# Side-chain choices in a minibinder against a pentapeptide repeat protein

The surface this binder covered lay near the N-terminus of a pentapeptide repeat-containing protein from Cyanophyceae. It was mostly loop, with charged side chains scattered among leucines and alanines. All the structures and outcomes here came from a prediction model, and none was measured in an assay.

Target sequence: MFAKSSSQTRHLDLKGADLICASLSGANLSNANFKGADLSGANLNAANLSAAELTNTSLMETRLTQANLNNASLCNANLRFADLRNANLSHADLSKAHLCHTNLKGANLQNANLTGAFLRGANLEGVDLSTVCLCKTVMPDGQIENRDCTEIETL

Starting binder, 92 residues: MLAEMVKRILEAKGLKPTPVSEEPDAPNGVGFDEKTGEIHVFKNSSPPTIIRKKLDDEEREEFESASPEEKEEFARELAEDLIELLRLLMSQ

Structure prediction before any mutation:
């Protein structure tokens, strides 16, 4: 008799791993745990990172063009100088993320959370911000945007 | 103990350990440094790709306090993750 085990729902666990400059283009990394990992300089173009745990990761200079980051947790992630052109970041949690000089041209940020994020020098050409949460968000020009704050969030 | 358990699981699946030294001619695979507990996945490329995983203090303590059955399951899960990571690297 074979009982169903929790391993059927377990996801790749790369917490704290060093993946600097790894070549993972097109890889299926959906739901993977990257908490605290270092992905600096990695090639993740067209990778599937949907629902991945990327909290506190370094993604500095990472190539993520056309990557799927739908529903990913990117809280406190370092994305400085990352290339996210045409990436899907819909419903992603980018709260407090460092996005300075990140290339987001054509990215899908529908319903993403940018609360407390830092986008100085980021390229937002072609990005629709109408559904994005902008509270205490440092915009590409360096101005702080509080469009979506509640009274509590502005304190 | 964990490294030995993972090595046996990998060998049972036909995967030989990669040397801990990152020699240019080393075969692709999984390696261990038993002194540090560092585990690496190696792809022989130009330049070589090395991915390193070390258990943090919390993970290590959880393993040491676990029952024999739980230790075996932990080792199996880690081995499965290393195999999948190697497969992802090789698909490039």
């Amino acid at each position: 008799m074979f009982a169903k085990s929790s391993s059927q729902t377990r996801h790749l666990d790369l917490k704290g791993a060093d993946l600097i400059c790894a070549s993972l283009s097109g890889a299926n990394l959906s739901n993977a745990n990257f908490k605290g990992a270092d992905l600096s300089g990695a090639n993740l173009n067209a990778a599937n990172l949907s629902a991945a745990e990327l909290t506190n990761t370094s993604l500095m200079e990472t190539r993520l063009t056309q990557a799927n980051l739908n529903n990913a947790s990117l809280c406190n992630a370092n994305l400085r100088f990352a290339d996210l052109r045409n990436a899907n970041l819909s419903h992603a949690d980018l709260s407090k993320a460092h996005l300075c000089h990140t290339n987001l041209k054509g990215a899908n940020l529908q319903n993403a959370n940018l609360t407390g994020a830092f986008l100085r020098g980021a390229n937002l050409e072609g990005v629709d911000l109408s559904t994005v949460c902008l509270c205490k968000t440092v915009m590409p020009d360096g101005q702080i945007e509080n469009r979506d704050c509640t009274e509590i969030e502005t304190l | 103990m964990l490294a030995e358990m993972v090595k046996r699981i990998l060998e049972a699946k036909g995967l030989k350990p990669t040397p801990v030294s990152e020699e240019p001619d080393a075969p692709n695979g999984v390696g261990f440094d038993e002194k540090t507990g560092e585990i690496h996945v190696f792809k022989n490329s130009s330049p070589p790709t090395i991915i390193r995983k070390k258990l943090d203090d919390e993970e290590r303590e959880e393993f040491e306090s676990a029952s024999p059955e739980e230790k075996e399951e932990f080792a199996r899960e880690l081995a499965e993750d290393l195999i999948e990571l190697l497969r992802l690297l090789m698909s490039q």

At the start, the binder's third strand ran along target Asp18, Leu19 and Ala22. Its fourth helix met target Arg10 with acidic residues, then target Leu12, Leu14, Leu24 and Ala27 mainly with leucines. A script chose the edits, and each variant was made from and compared with the template, meaning the best design up to that point.

## The third strand and fourth helix

The first variant was R52S/D81E. Binder Arg52 had a salt bridge and a backbone hydrogen bond with target Asp18, while binder Asp81 paired with target Arg10, packed against Leu12 and hydrogen-bonded to the Asp13 backbone. What R52S/D81E did, basically, was reduce predicted binding sharply. No reliable complex emerged. Serine cannot form the salt bridge and glutamate holds its charge farther out, so either edit could have been responsible.

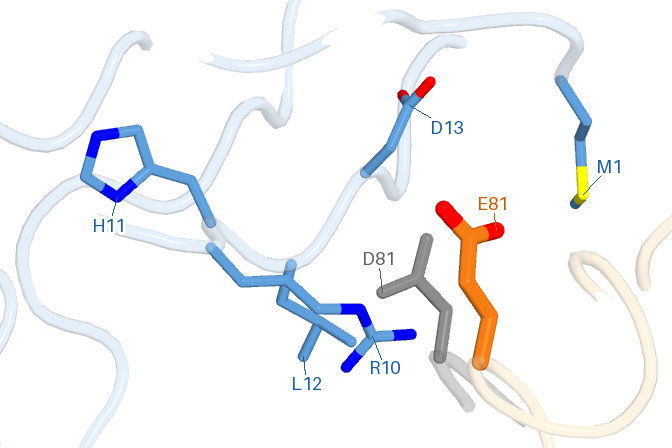
D81E beside target Arg10, Leu12 and Asp13, with the old side chain gray, the new one orange and target residues blue. These views use one predicted model apiece and draw its polar contacts as dashes; the text goes by what most predictions agree on, which may be fewer bonds.

E80R/L89F replaced binder Glu80, another partner of target Arg10, and binder Leu89, which rested on target Leu24. Against the target, this variant was predicted to perform worse than the template. Its placement was too uncertain for reading contacts, though putting arginine opposite arginine plausibly turned attraction into repulsion.

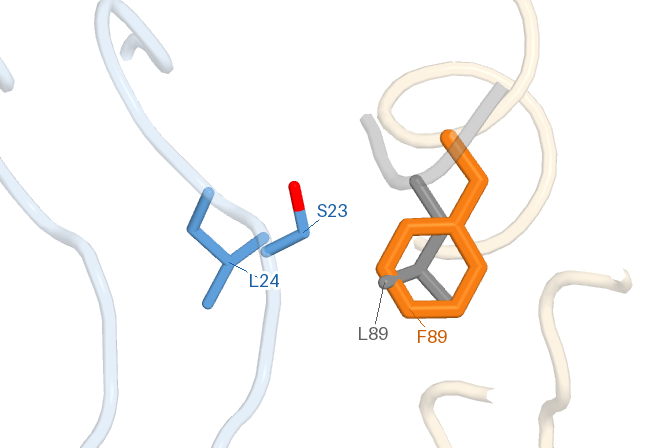
L89F with target Ser23 and Leu24.

In I51M/E77M, binder Ile51 had packed against target Leu19 and Ala22, and binder Glu77 had contacted target Arg10 through packing and a backbone hydrogen bond. Introducing the pair kept predicted affinity about the same, and the template stayed. Both methionines preserved those contacts, suggesting that Glu77's charge was dispensable. Elsewhere, binder Lys53 gained a salt bridge to target Asp13, and binder Thr49 slipped off target Ala22.

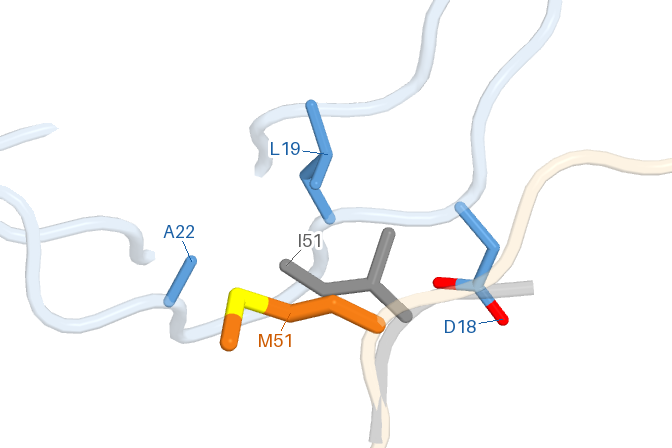
I51M with target Asp18, Leu19 and Ala22.

## Binder loops and the surface around target Asp13

A26V changed a binder loop residue with no persistent target contact. The outcome was a predicted gain in binding, and this variant became the template. Val26 made no steady contact either, so the interface offered no explanation.

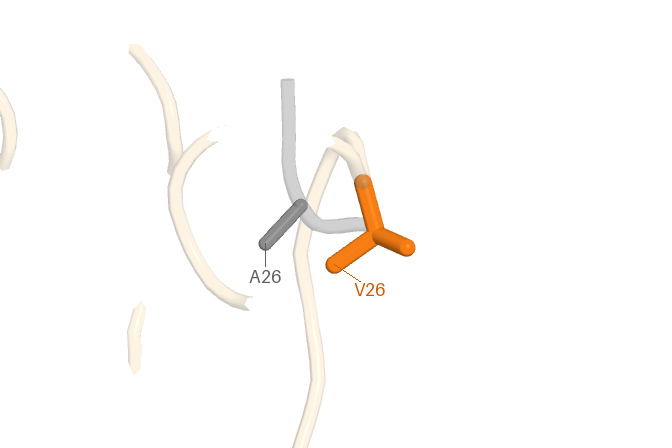
A26V, with no target residue near enough to draw.

F74L/D81F altered binder Phe74, which in this template lay against target Phe2, and Asp81, the partner of target Arg10 and the Asp13 backbone. What it did was cut predicted binding heavily. Leu74 still reached Phe2, and Phe81 packed on target Met1, Leu12 and Asp13, but the salt bridge and hydrogen bond at 81 were gone. Binder Glu77 also lost Arg10. New contacts to Met1 apparently could not compensate, although the smaller residue at 74 may have contributed too.

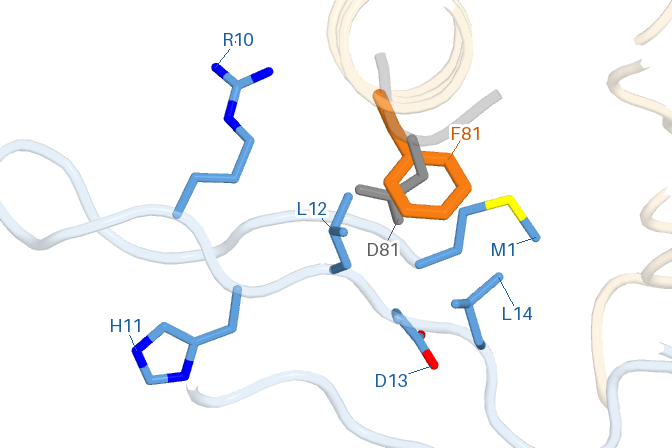
D81F among target Met1, Arg10, Leu12, Asp13 and Leu14.

K53R/E61S changed binder Lys53, hydrogen-bonded to the target Lys15 backbone, and binder Glu61, which had no steady target partner. This variant performed worse than the template in the prediction. Arg53 turned to target Asp13, forming a salt bridge and a backbone hydrogen bond, while binder Asp81 lost its own bond to that backbone. Ser61 stayed clear. Keeping the positive charge did not seem to be enough, perhaps because arginine disturbed the neighboring hydrogen bonds.

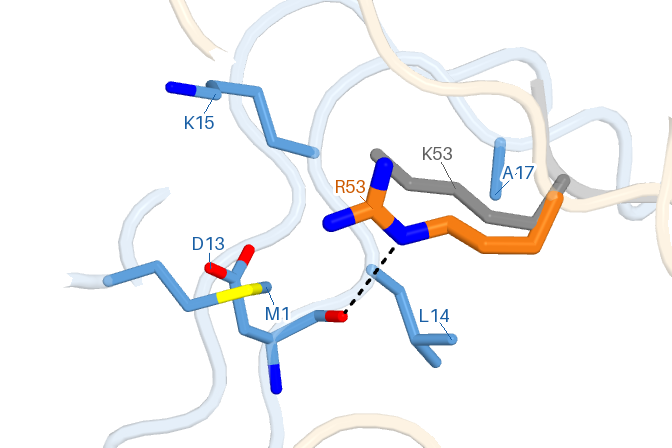
K53R near target Asp13, Leu14 and Lys15.

E59Q/D81M removed two binder acids: Glu59, close to the like-charged target Asp13, and Asp81, bonded to target Arg10 and the Asp13 backbone. Introducing these edits greatly lowered predicted affinity. Gln59 hydrogen-bonded to Asp13 and binder Lys53 formed a salt bridge with it, both seemingly helpful. But Met81 only packed against target Phe2 and Asp13, and binder Glu77 again let go of Arg10. Losing Asp81's polar contacts was the likelier cause.

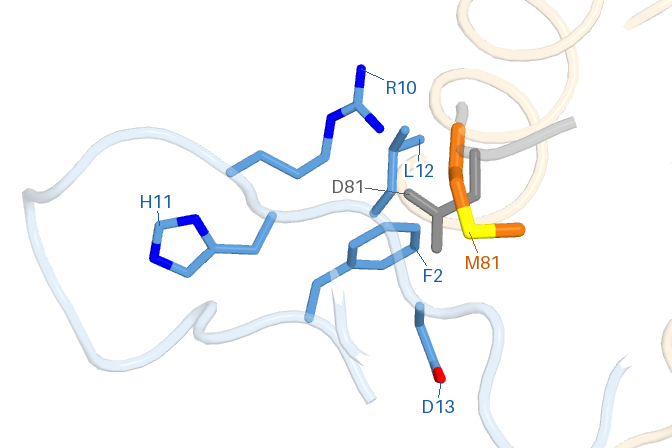
D81M with target Phe2, Arg10, Leu12 and Asp13.

K35E reversed the charge of a binder loop residue that had no regular contact with the target. The outcome was a loss of predicted binding. Glu35 made no steady contact, yet binder Asp81 lost its hydrogen bond to the target Asp13 backbone. Any link between the two was presumably indirect.

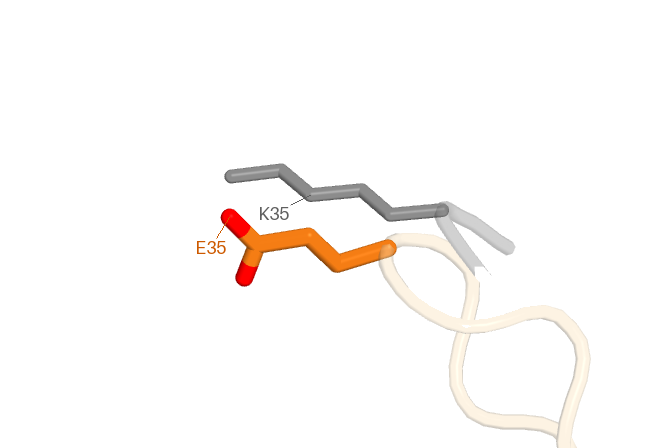
K35E, with no target residue within drawing range.

## The strand edge and the binder's C-terminal end

R52N/E77I changed the binder residues that held target Asp18 and lay along target Arg10, respectively. What the pair did, in the model, was weaken binding severely. Asn52 kept the backbone hydrogen bond to Asp18 but lost the salt bridge, and Ile77 packed on target Met1 and Arg10 without the former backbone bond. Since methionine had been tolerated at 77, the missing Arg52 charge was the stronger suspect, though isoleucine's branched shape may also have suited the helix poorly.

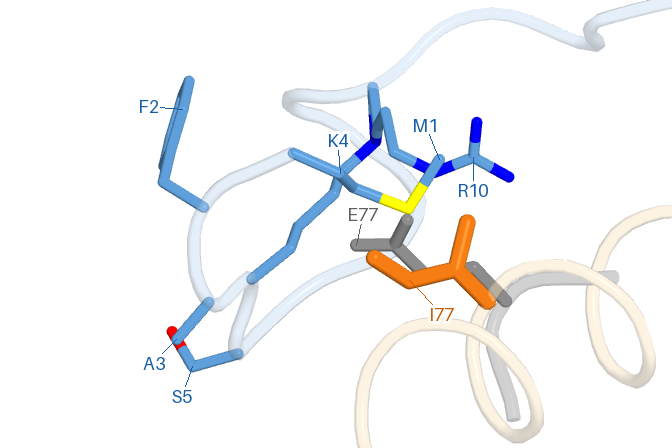
E77I with target Met1, Phe2, Ser5 and Arg10.

G31A/L88M/L89I came next. Binder Gly31, in the first strand, had no steady target contact. In this template, binder Leu88 only grazed target Leu12, Ala27, Asn28 and Leu29, and binder Leu89 brushed Ser23 and Leu24. The variant was predicted to perform far better and became the new template.

Met88 packed against target Ala27 and Leu29, while Ile89 remained marginal and Ala31 stayed off the interface. Binder Leu85 added packing on target Leu12, Arg52 packed on Asp18, and Thr49 bonded to the Ser23 backbone, although Ile51 lost Ala22. Flexible methionine may have fitted this nonpolar patch better, and alanine may have steadied the fold, but the edits were never separated.

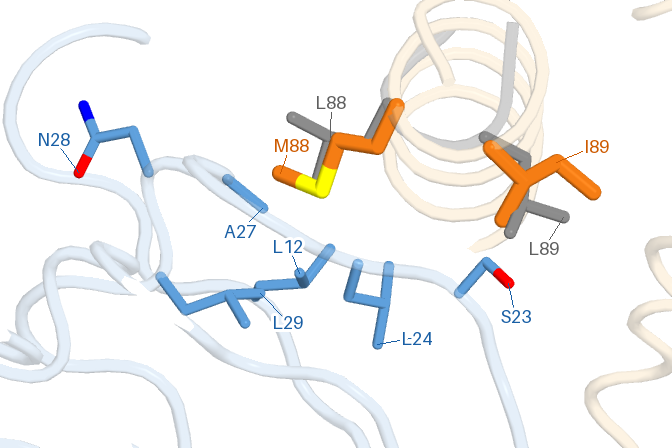
L88M and L89I with target Ser23, Leu24, Ala27 and Leu29.

T49L/E80Q/M88G changed binder Thr49, which contacted target Ala22 and the Ser23 backbone, Glu80, paired with target Arg10, and Met88, on target Ala27 and Leu29. Introducing all three lowered predicted affinity drastically, and the model could not place the binder with confidence. A hydroxyl, a charge and a nonpolar side chain disappeared together, and glycine tends to loosen helices, so there were several plausible causes.

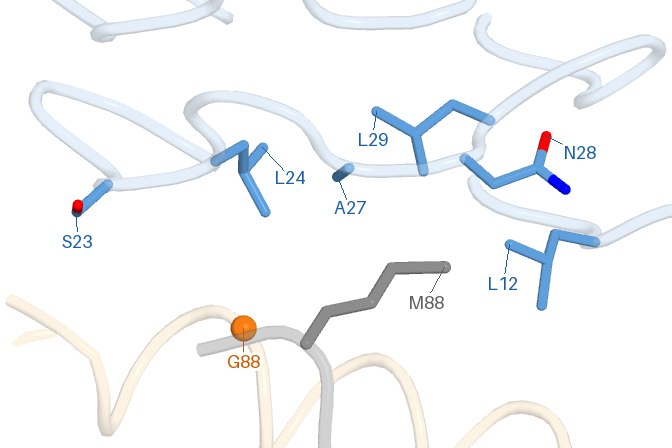
M88G near target Leu12, Ala27, Asn28 and Leu29.

## Facing target Arg10 and Lys15

K53Q/E80Y replaced binder Lys53, bonded to the target Lys15 backbone, and Glu80, salt-bridged to target Arg10. The outcome was a large predicted loss of binding. Gln53 shifted to the target Asp13 backbone, and Tyr80 found no lasting partner. Binder Glu62, Ala66 and Phe74 picked up contacts with target Phe2, which apparently did not make up for the lost polar interactions.

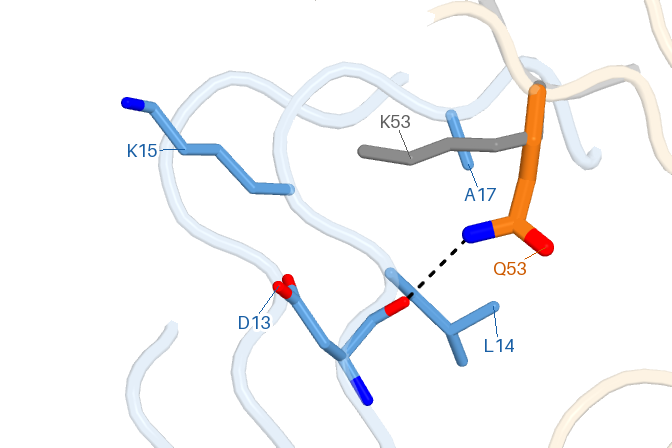
K53Q with target Asp13, Leu14 and Lys15.

K53I/E80K/L85M changed the same two positions plus binder Leu85, which sat on target Leu12 and Leu14. What this combination did was reduce predicted binding steeply, leaving no trustworthy arrangement to inspect. Isoleucine has no side-chain hydrogen bond donor, and Lys80 would be expected to repel target Arg10. With those edits alongside it, Met85 could not be judged.

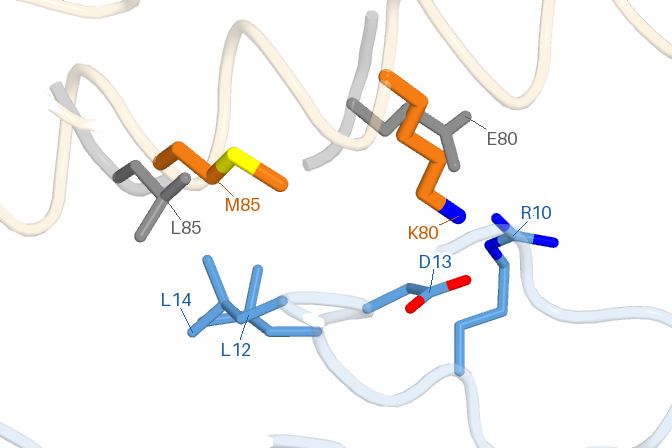
L85M and E80K with target Arg10, Leu12, Asp13 and Leu14.

I50V/K53H shortened binder Ile50, in slight contact with target Asp18, and again replaced Lys53 at the target Lys15 backbone. Against the target, the variant was computed to perform much worse than the template. Val50 remained peripheral. His53 packed on target Leu14 without the hydrogen bond, and binder Asp81 lost its bond to the target Asp13 backbone, as it had with Arg53. Lysine's long, slim side chain probably suited this polar cluster better.

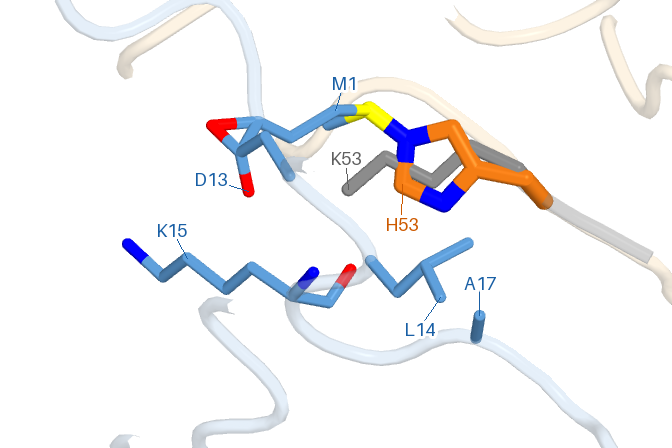
K53H near target Asp13, Leu14 and Lys15.

## The rim near target Ser23 and the strand at Asp18

In S21T/N28Q/I89A, binder Ser21 and Asn28 had no steady target contacts, and binder Ile89 lightly touched target Ser23 and Leu24. Introducing these edits lowered modelled affinity a great deal. None of the new residues held a target contact. So small a change at the interface hardly explained the drop, and effects within the binder's own fold remained possible.

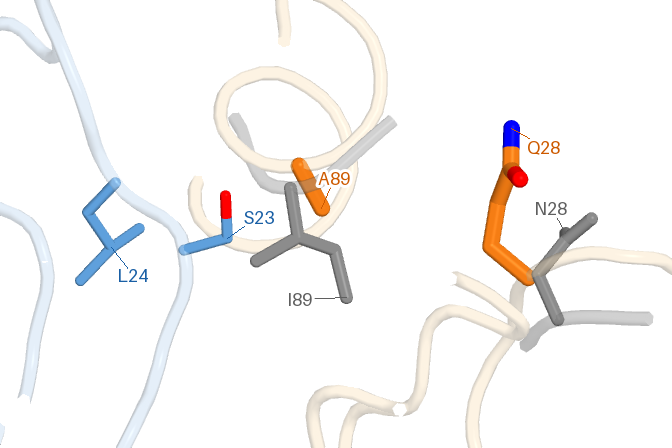
I89A and N28Q on the binder, with target Ser23 and Leu24.

P48Y/R52F/E84A changed binder Pro48, a loop residue without a steady target partner, Arg52, the partner of target Asp18, and Glu84, which skimmed target Leu12. The outcome was a major loss of predicted binding, with no dependable model of the complex. Phenylalanine cannot form the Asp18 salt bridge, which fitted the results with serine and asparagine, though removing the proline could also have reshaped the loop.

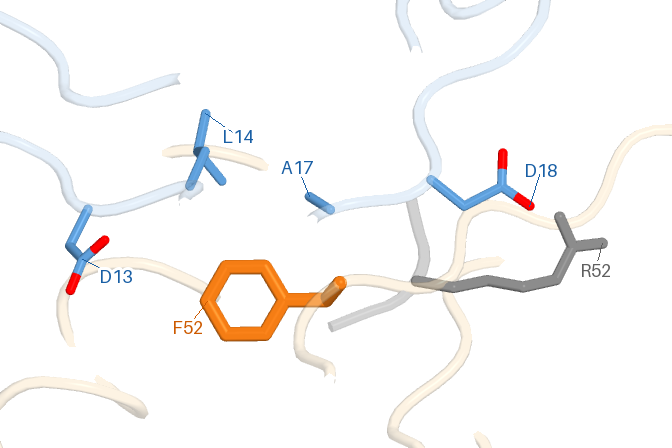
R52F with target Asp13, Leu14, Ala17 and Asp18.

## The target's N-terminal residues

L2Y/E77W changed binder Leu2, which had no sustained target contact, and Glu77, which packed on target Arg10. What L2Y/E77W did was boost predicted binding, so it took over as the template. Tyr2 stayed off the interface, while Trp77 packed against both target Ser5 and Arg10. Binder Glu62 gained contacts with target Met1 and Phe2, and binder Ala66 with Phe2. A broad indole ring is a good partner for arginine and may have helped settle the target's N-terminus, but a contribution from Tyr2 could not be excluded.

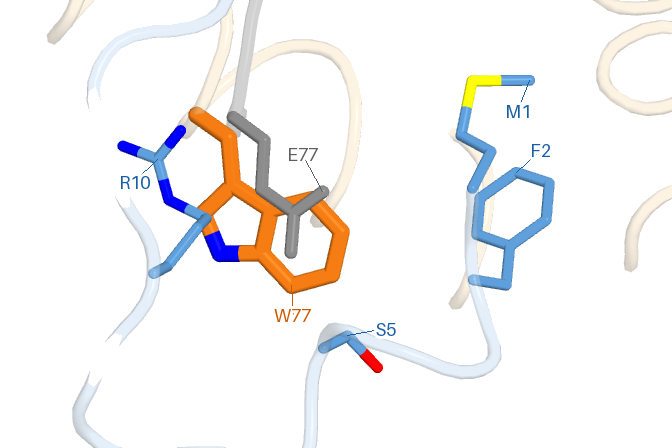
E77W with target Met1, Phe2, Ser5 and Arg10.

E59L/F74V replaced binder Glu59, now against target Met1 and still near Asp13, and binder Phe74, which covered target Met1 and Phe2. The variant's predicted performance was far below the template's. Leu59 made no steady contact, and Val74 kept only Phe2. Both had lost Met1, which probably outweighed any relief from charge repulsion.

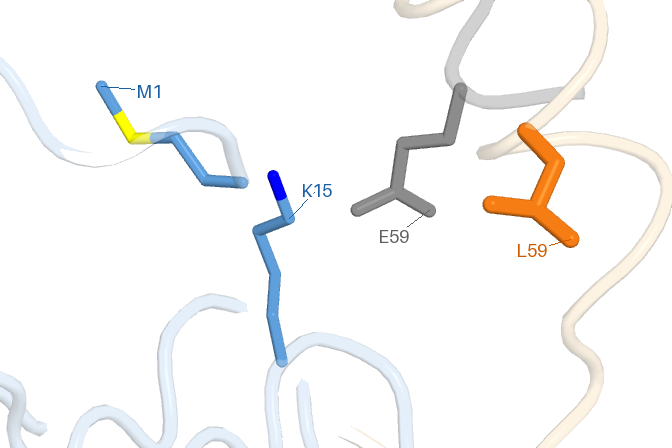
E59L with target Met1 and Lys15.

## What this target wants from a binder

The best design carried L2Y/A26V/G31A/E77W/L88M/L89I. It was predicted to bind far better than the start, with a confidently modelled interface.

Final binder: MYAEMVKRILEAKGLKPTPVSEEPDVPNGVAFDEKTGEIHVFKNSSPPTIIRKKLDDEEREEFESASPEEKEEFARWLAEDLIELLRMIMSQ

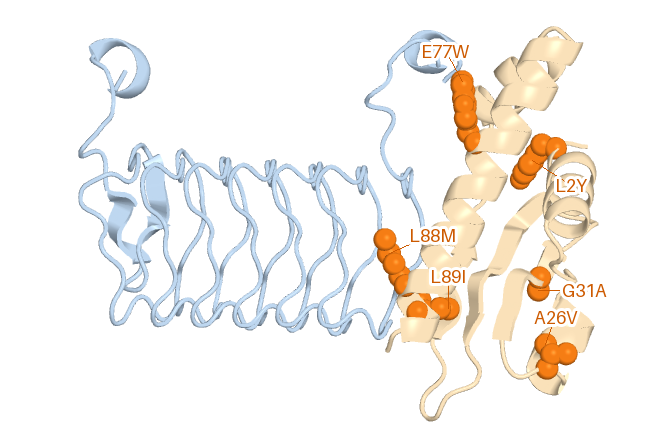
The whole final complex, with the target pale blue, the binder pale orange and side chains that differ from the start as orange spheres.

The predictions favored keeping a charged core: binder Arg52 against target Asp18, Lys53 near Asp13 and the Lys15 backbone, and Glu80 and Asp81 against Arg10, with Asp81 also bonding to the Asp13 backbone. Every variant that changed one of these four fared worse, even with a like-charged replacement, although each carried other edits too. Binder Asp56 also paired with target Lys15 but was never varied.

Around that core, the predictions favored nonpolar packing: binder Phe74 on target Met1 and Phe2, Trp77 on Ser5 and Arg10, Ile51 (methionine was tolerated) on Leu19, Leu85 on Leu12 and Leu14, and Met88 on Leu29. At the rim, binder Thr49 and the unvaried Gln92 bonded to the backbones of target Ser23 and Ser25.

The predictions argued against placing positive charge opposite target Arg10, trading the core salt bridges for hydrophobic contact, or shrinking binder positions 74, 88 and 89. Removing Glu59 never came with a gain, despite its acidic neighbor. They also favored Val26 and Lys35 in the binder's loops, where single edits changed predicted binding without any steady contact with the target.